The target is a YCII-related domain-containing protein from Mycobacteriaceae, or possibly one domain of it. Its site is mostly helical and mixes charged side chains with hydrophobic patches.

Target sequence: MFLFRLIPPRADFAQTMTDIEQHTMHLHMTYWQELLAAGRVVVYGPVADPEGVWGLGVLRAADRAEALAIAEDDPSVRAGVNTFEVLEIMGGTTG

Starting antibody Fv: VH: EVQLVESGGGLVQPGRSLRLSCTASGFTFSDYWMSWVRQAPGKGLEWVAEIRTEETNYHTEYAESVKGRFTISRDDSKSIVYLQMNSLRTEDTALYYCTRIPDKKRRPNSGGYLYMDVWGKGTTVTVSS VL: DIQMTQSPSSVSASVGDRVTITCRASQSVGDLLNWYQQKPGKAPKLLIYAASNLQSGVPSRFSGSGSGTDFTLTISSLQPEDFASYFCQQTLLYPYTFGGGTKVEME

Computed backbone of the complex, before any changes:
């Protein structure tokens, strides 16, 4: 499994989005909804970090190369609104 | 000099297969995404397929009209891109271009601009009974 | 699919004319919009990437502008070699759709 962290362009992004950014984030949410429906996501959602809201995804991917391709196709990453991190979850336990 | 040279086109009957090749030279082939774009006679351009690099284990994407029938692949040691075209239909008749896509990022860990900076001259596929 | 609508479909013009071609996306594509030129019997050639960035070797009479859904390619003073078809392309979402093209032809 792989951690996907979506990094906003600024700490107050969730409160200060432009019209273009809001449209991009709508496409982003549709993309992740489709990944979830396809069984490729364990969980995704915004994280209420005191330093600013950011996005979390936990991906079911065979390897980092697959997780990277998913990250690269996120519309918010494609549009240059957000950056990302992809990290392997080592020895994770689910409940 | 950067060059893309397509081959393998021809006249085939519906339901048959063809394999197109694109030989690349003059650049570090393994660093670039590659794609196929087609143009039916007297018509506009249609994106067909892309293949990325080893970084994503050669991730591929396809136009819906060809998904399940066409397979893009590459051999970095030979600097060749392939398009295997199965179950050909008359609407697949077109001039097929091989294209190169630079992997230019806006910044590290970011998305990039995608554009086809080099095109081959194309190879013609005619599907007719 | 993001549909790309070009207008006009053709334009008749004379050398020296200012030519403006528009491209409209069915939804916002940000700045992920490219322009290509295609002369009869030739492969397309990249002119502009990311809405406004002129590709190396392309004459400065070509310019691109716009963002979101509305984009413009302008040829400030048409030259004889500019009689060709022009295509826009979005690269935000698969499939990377092209506009239907605009043919610029001699009056």
């Amino acid at each position: 499994m792989f951690l996907f962290r979506l990094i906003p362009p600024r700490a107050d992004f969730a409160q200060t989005m432009t019209d273009i950014e809001q449209h991009t984030m709508h496409l982003h949410m549709t993309y992740w909804q489709e990944l979830l429906a396809a069984g490729r996501v364990v969980v995704y959602g915004p994280v209420a970090d005191p330093e600013g809201v950011w996005g979390l995804g936990v991906l079911r991917a065979a390897d980092r190369a697959e997780a990277l391709a998913i990250a690269e196709d996120d519309p918010s990453v494609r549009a240059g609104v957000n950056t990302f991190e992809v990290l392997e979850i080592m020895g994770g336990t689910t409940g | 000099e950067v060059q893309l040279v397509e081959s393998g086109g021809g006249l085939v009957q519906p339901g048959r297969s063809l394999r197109l090749s694109c030989t690349a030279s003059g650049f570090t082939f393994s660093d670039y995404w590659m794609s196929w774009v087609r143009q039916a006679p007297g018509k506009g351009l249609e994106w067909v397929a892309e293949i990325r690099t080893e970084e994503t284990n050669y991730h591929t994407e396809y136009a819906e009209s060809v998904k399940g029938r066409f397979t893009i692949s590459r051999d970095d040691s030979k600097s060749i891109v392939y398009l295997q075209m199965n179950s050909l239909r008359t609407e697949d008749t077109a001039l097929y271009y091989c294209t190169r896509i630079p992997d230019k990022k806006r910044r590290p860990n970011s998305g990039g601009y995608l554009y086809m900076d080099v095109w081959g001259k194309g190879t013609t596929v005619t599907v007719s009974s | 699919d993001i549909q790309m609508t070009q207008s006009p479909s053709s334009v008749s013009a004379s050398v020296g004319d200012r030519v403006t071609i528009t491209c409209r996306a069915s939804q916002s594509v940000g700045d992920l919009l490219n322009w290509y030129q295609q002369k009869p019997g030739k492969a397309p050639k990249l002119l502009i990437y990311a809405a406004s960035n002129l590709q190396s070797g392309v004459p400065s009479r070509f310019s691109g502008s716009g963002s979101g859904t509305d984009f413009t390619l302008t040829i400030s003073s048409l030259q004889p070699e500019d009689f060709a078809s022009y295509f826009c392309q979005q690269t935000l979402l698969y499939p990377y759709t092209f506009g239907g093209g605009t043919k610029v032809e001699m009056e």

Binder residues carry H: (heavy) or L: (light) and are numbered sequentially along each chain. Unprefixed residues belong to the target. Every structure and binding effect described here is computed, not measured.

## H:Y113→G

Does H:Y113→G, in CDR-H3, help or hurt?

Result: It is predicted to help greatly and is carried forward. Tyrosine makes no steady contact, whereas glycine forms a backbone-to-backbone hydrogen bond with R78, perhaps because losing the ring lets the loop approach. The pose also shifts: H:W33 meets E72 and H:R52 bonds to the A69 backbone, while H:R106 and H:R107 lose their contacts.

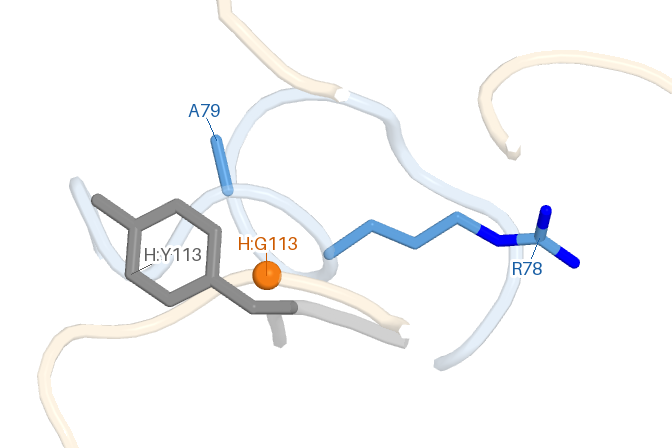
H:Y113→G beside R78 and A79, with the old binder overlaid on the new pose (old side chain gray, new orange, target blue). These views use one predicted model apiece and draw its polar contacts as dashes; the discussion ignores those that don't recur across predictions.

## H:P102→Q

Could H:P102→Q, in CDR-H3, boost affinity?

Result: No, predicted binding falls, so proline stays. Neither residue steadily touches the target, and contacts gained elsewhere do not explain the loss. Proline's rigidity may help shape the loop.

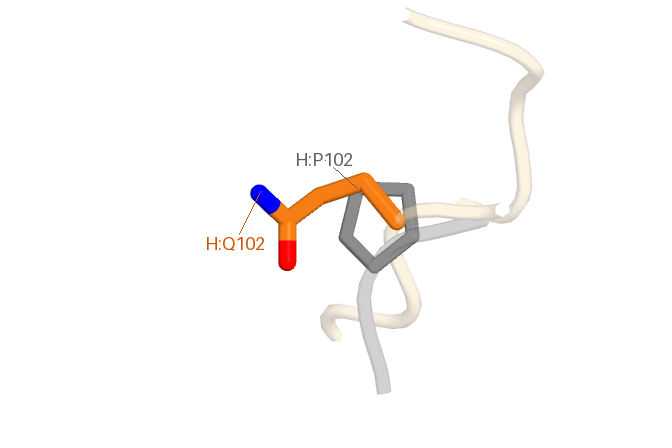
H:P102→Q, with no target residue near enough to draw.

## H:K105→N

Does H:K105→N, in CDR-H3, affect binding?

Result: It seems to: modelled binding improves, and the mutation is kept. Lysine's salt bridge with E72 gives way to asparagine resting against V77. An exposed salt bridge may contribute little once the cost of shedding water is paid.

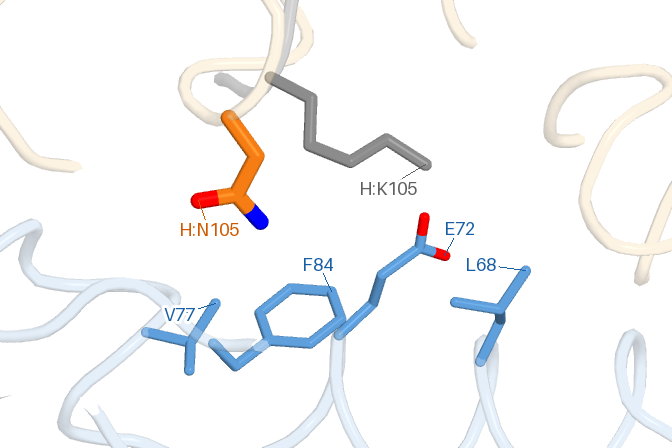
H:K105→N with L68, E72, V77 and F84.

## H:R52→K

Does the CDR-H2 variant H:R52→K bind more tightly than the best design so far?

Result: No, computed binding is weaker, so arginine remains. Lysine keeps the bond to the A69 backbone and the salt bridge with D73 but loses E72. Arginine's broader charged group probably spans these neighbouring acids better.

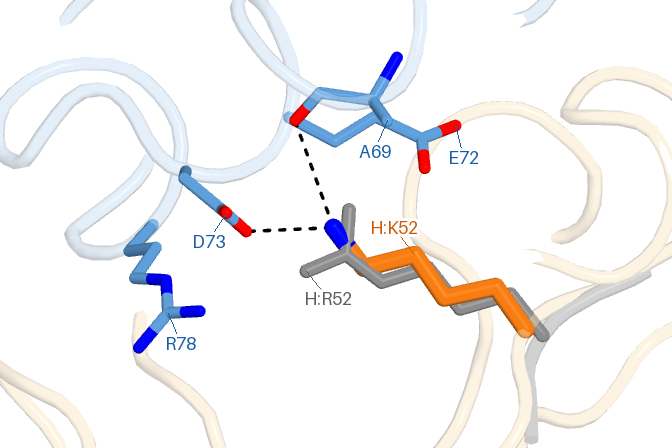
H:R52→K with A69, E72, D73 and R78.

## H:T56→F and L:D31→Y

Does the variant with H:T56→F in CDR-H2 and L:D31→Y in CDR-L1 hold the target more tightly?

Result: Seemingly not; its predicted grip loosens sharply, and both mutations are dropped. Threonine sits against L68 and A69, while aspartate only grazes I20 and A79. The variant cannot be placed reliably. Either ring might crowd the interface.

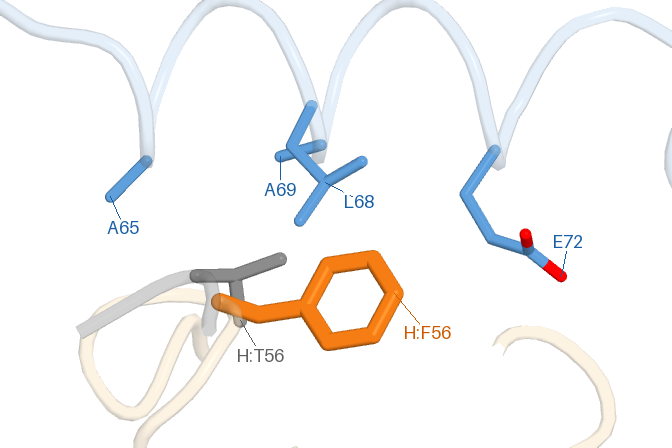
H:T56→F with A65, L68, A69 and E72.

## L:L92→Y

Does L:L92→Y, in CDR-L3, weaken binding?

Result: No, predicted binding looks unaffected, and leucine stays. Both side chains lie against L27 and P75, suggesting that this hydrophobic patch accepts either shape.

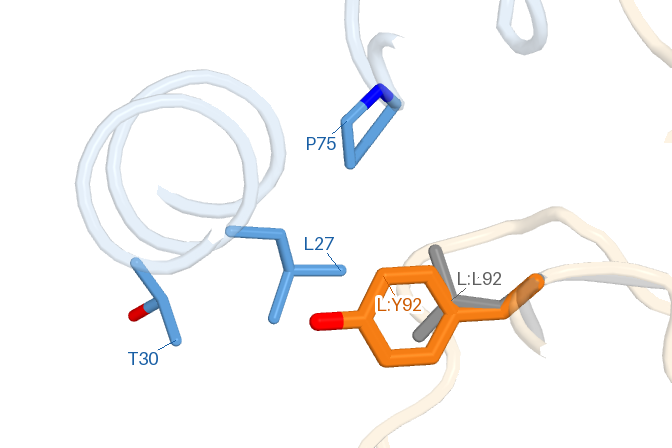
L:L92→Y with L27, T30 and P75.

## H:W33→R

Does H:W33→R, in CDR-H1, help or hurt?

Result: It is predicted to hurt badly and is discarded. Tryptophan lies against E72. Arginine forms a salt bridge there but also brings positive charge near R78. Repulsion and the loss of the broad ring may outweigh the new pairing.

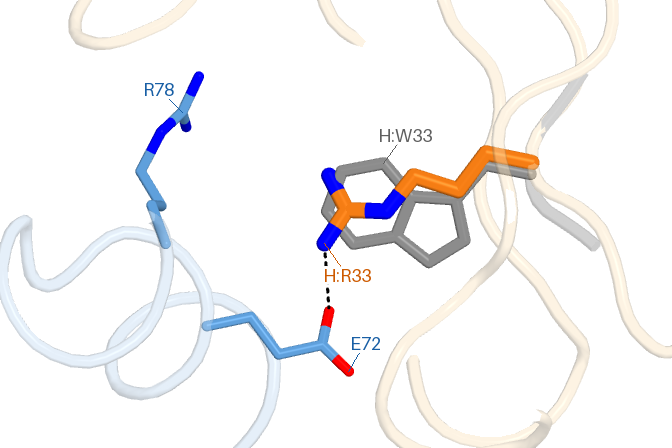
H:W33→R with E72 and R78.

## L:D31→M

Could L:D31→M, in CDR-L1, raise affinity?

Result: Yes, binding is expected to rise, and methionine is adopted. Where aspartate merely brushes I20 and A79, methionine settles against them. A flexible, nonpolar chain probably suits these hydrophobic residues better than a charge does.

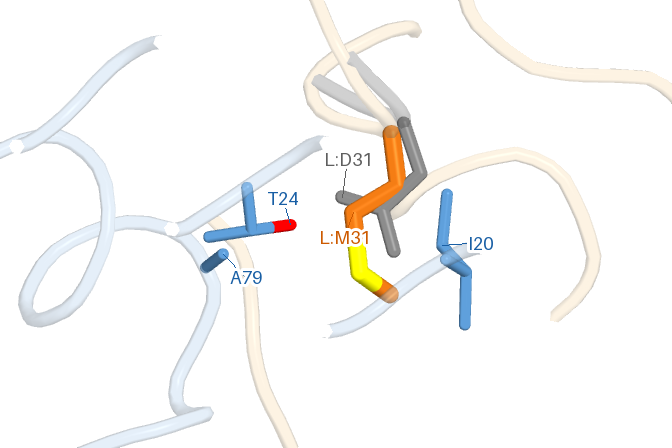
L:D31→M with I20, T24 and A79.

## H:R52→F and L:L92→I

Do H:R52→F and L:L92→I together affect binding?

Result: They seem to: computed binding weakens greatly, and neither is kept. With no trustworthy pose, the new contacts are unknown. Phenylalanine cannot replace arginine's salt bridges with E72 and D73, though isoleucine might also disturb the fit against L27 and P75.

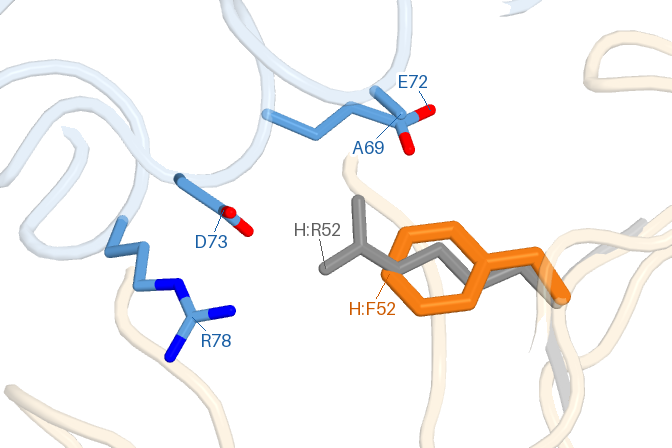
H:R52→F overlaid on the earlier pose, with A69, E72, D73 and R78.

## H:N105→I

Does the CDR-H3 variant H:N105→I bind more tightly than the best design so far?

Result: No, predicted binding is essentially unchanged, so asparagine stays. In the current model asparagine touches F84, while isoleucine also reaches E72, V77 and R78. The wider contact brings no evident benefit, and the structures do not show why.

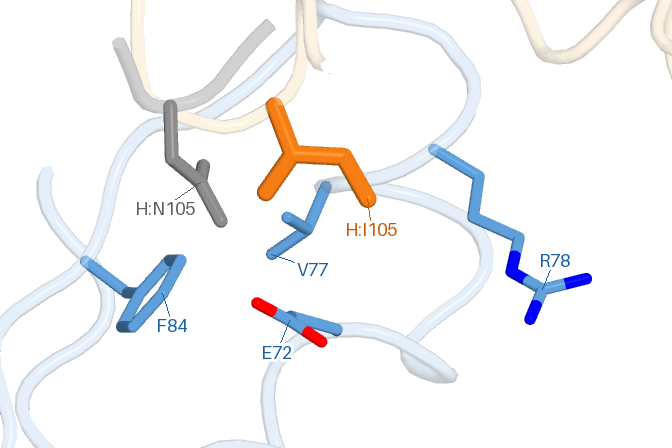
H:N105→I with E72, V77, R78 and F84.

## H:R52→Y

Does the H:R52→Y variant hold on more tightly?

Result: Seemingly not; its modelled grip is far looser, and it is set aside. No reliable pose emerges. A bulky, neutral ring probably cannot stand in for arginine's pairing with E72 and D73.

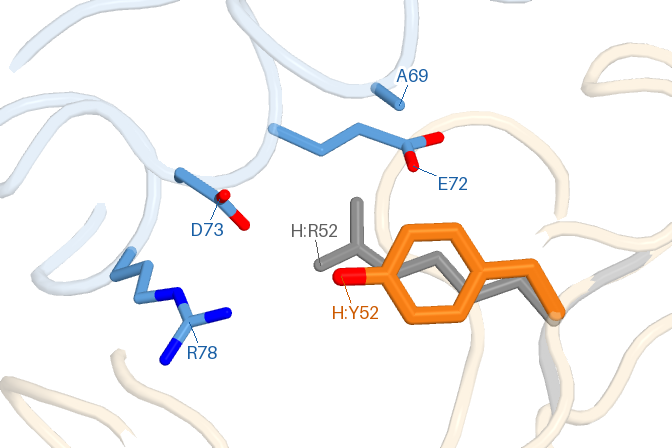
H:R52→Y overlaid on the earlier pose, with A69, E72, D73 and R78.

## L:L93→R and L:Y94→R

Do L:L93→R and L:Y94→R, in CDR-L3, weaken binding?

Result: No, they are predicted to strengthen it, and both are carried forward. L:L93 has no steady partner, but L:R93 forms a salt bridge with E34. L:R94 trades tyrosine's hydrogen bond and packing with R78 for a salt bridge with D73, while L:Y96 gains a hydrogen bond to R78. Pairing with the acids plausibly outweighs placing L:R94 near the positive R78, but neither mutation can be credited alone.

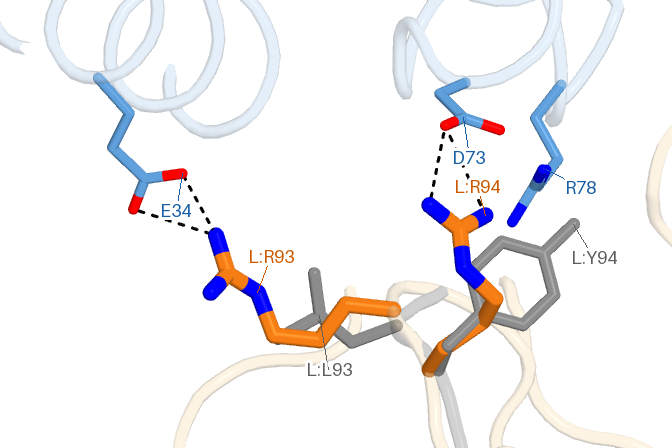
L:L93→R and L:Y94→R with E34, D73 and R78.

## H:R52→Y and H:N105→P

Does combining H:R52→Y with H:N105→P help or hurt?

Result: It hurts predicted binding severely and is rejected. Tyrosine touches A69 and hydrogen-bonds to D73, but arginine's salt bridges vanish. Asparagine, by now hydrogen-bonded to E72, becomes a proline that only skims G80. The loss echoes H:R52→Y alone, leaving proline's share unclear.

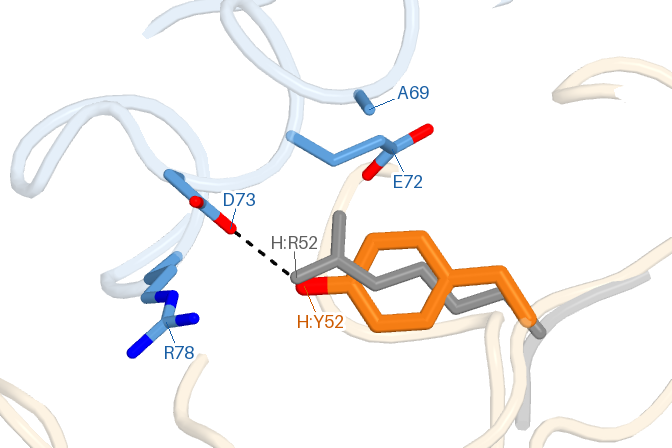
H:R52→Y with A69, E72, D73 and R78.

## H:R52→N and L:S28→G

Could H:R52→N, together with L:S28→G in CDR-L1, boost affinity?

Result: No, binding is expected to drop, and neither is adopted. Asparagine offers a hydrogen bond to E72 in place of arginine's salt bridges, and glycine gives up serine's hydrogen bond to H23. Either loss could contribute.

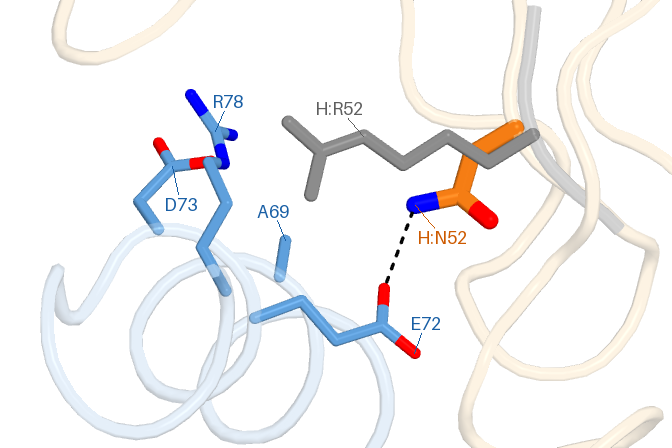
H:R52→N with A69, E72, D73 and R78.

## L:G30→D and L:R93→Y

Do L:G30→D in CDR-L1 and L:R93→Y in CDR-L3 change binding?

Result: They seem to: modelled binding weakens, and both are dropped. Glycine hardly reaches L27, whereas aspartate rests against T24 and L27 and hydrogen-bonds to T24. Tyrosine, however, forfeits the E34 salt bridge and only grazes L27. That loss may dominate, though the effects are not separated.

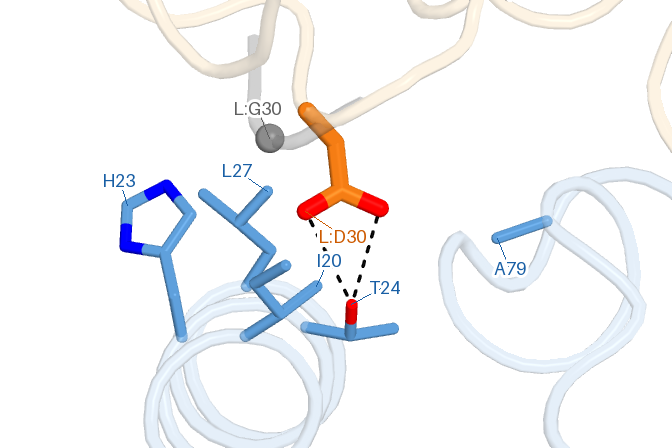
L:G30→D with I20, H23, T24, L27 and A79.

## H:T56→Q

Does H:T56→Q, in CDR-H2, weaken binding?

Result: Yes, predicted binding falls steeply, so threonine stays. Glutamine keeps contact with L68, loses A69 and hydrogen-bonds to E72, while H:R52 loses its salt bridge there. The longer side chain may compete with arginine for E72.

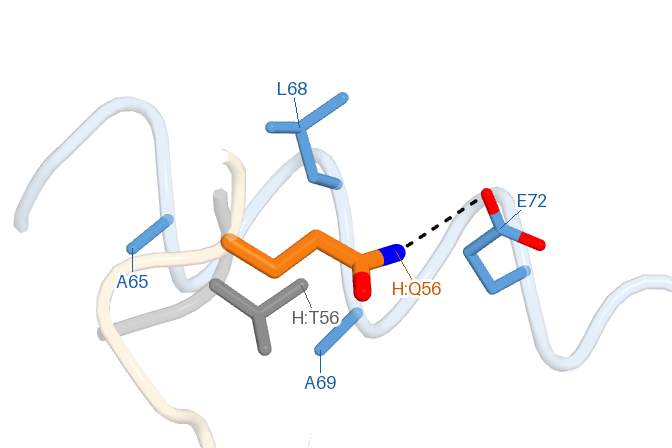
H:T56→Q with A65, L68, A69 and E72.

## What does this target want from a binder?

The best design overall carries H:Y113→G, H:K105→N, L:D31→M, L:L93→R and L:Y94→R, and is predicted to bind far better than the starting Fv.

Final sequence: VH: EVQLVESGGGLVQPGRSLRLSCTASGFTFSDYWMSWVRQAPGKGLEWVAEIRTEETNYHTEYAESVKGRFTISRDDSKSIVYLQMNSLRTEDTALYYCTRIPDKNRRPNSGGGLYMDVWGKGTTVTVSS VL: DIQMTQSPSSVSASVGDRVTITCRASQSVGMLLNWYQQKPGKAPKLLIYAASNLQSGVPSRFSGSGSGTDFTLTISSLQPEDFASYFCQQTLRRPYTFGGGTKVEME

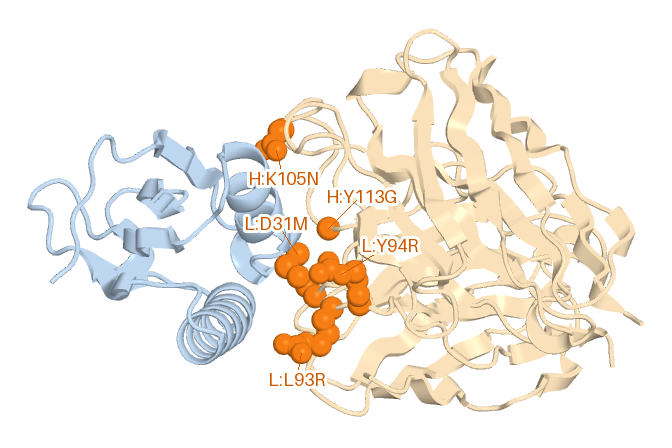
The whole final complex, with the target pale blue, the binder pale orange and the mutated side chains as orange spheres.

The predictions favor well-placed arginines facing the target's acids: H:R52 across E72 and D73, and L:R93 and L:R94, introduced together, at E34 and D73. Around R78 they favor backbone hydrogen bonding, with glycine at H:113. They also favor close packing, from the ring of H:W33 against E72, compact H:T56 against L68 and A69, and nonpolar L:M31 against I20 and A79. There is more freedom at L:92, which takes leucine or tyrosine, and at H:105, where neutral asparagine beats lysine and isoleucine does about as well as asparagine.

The predictions argue against replacing H:R52, even with lysine, and against lengthening H:T56, putting arginine at H:33 or swapping H:P102 for glutamine. A new salt bridge or hydrogen bond is best judged by what it displaces and which charges lie beside it.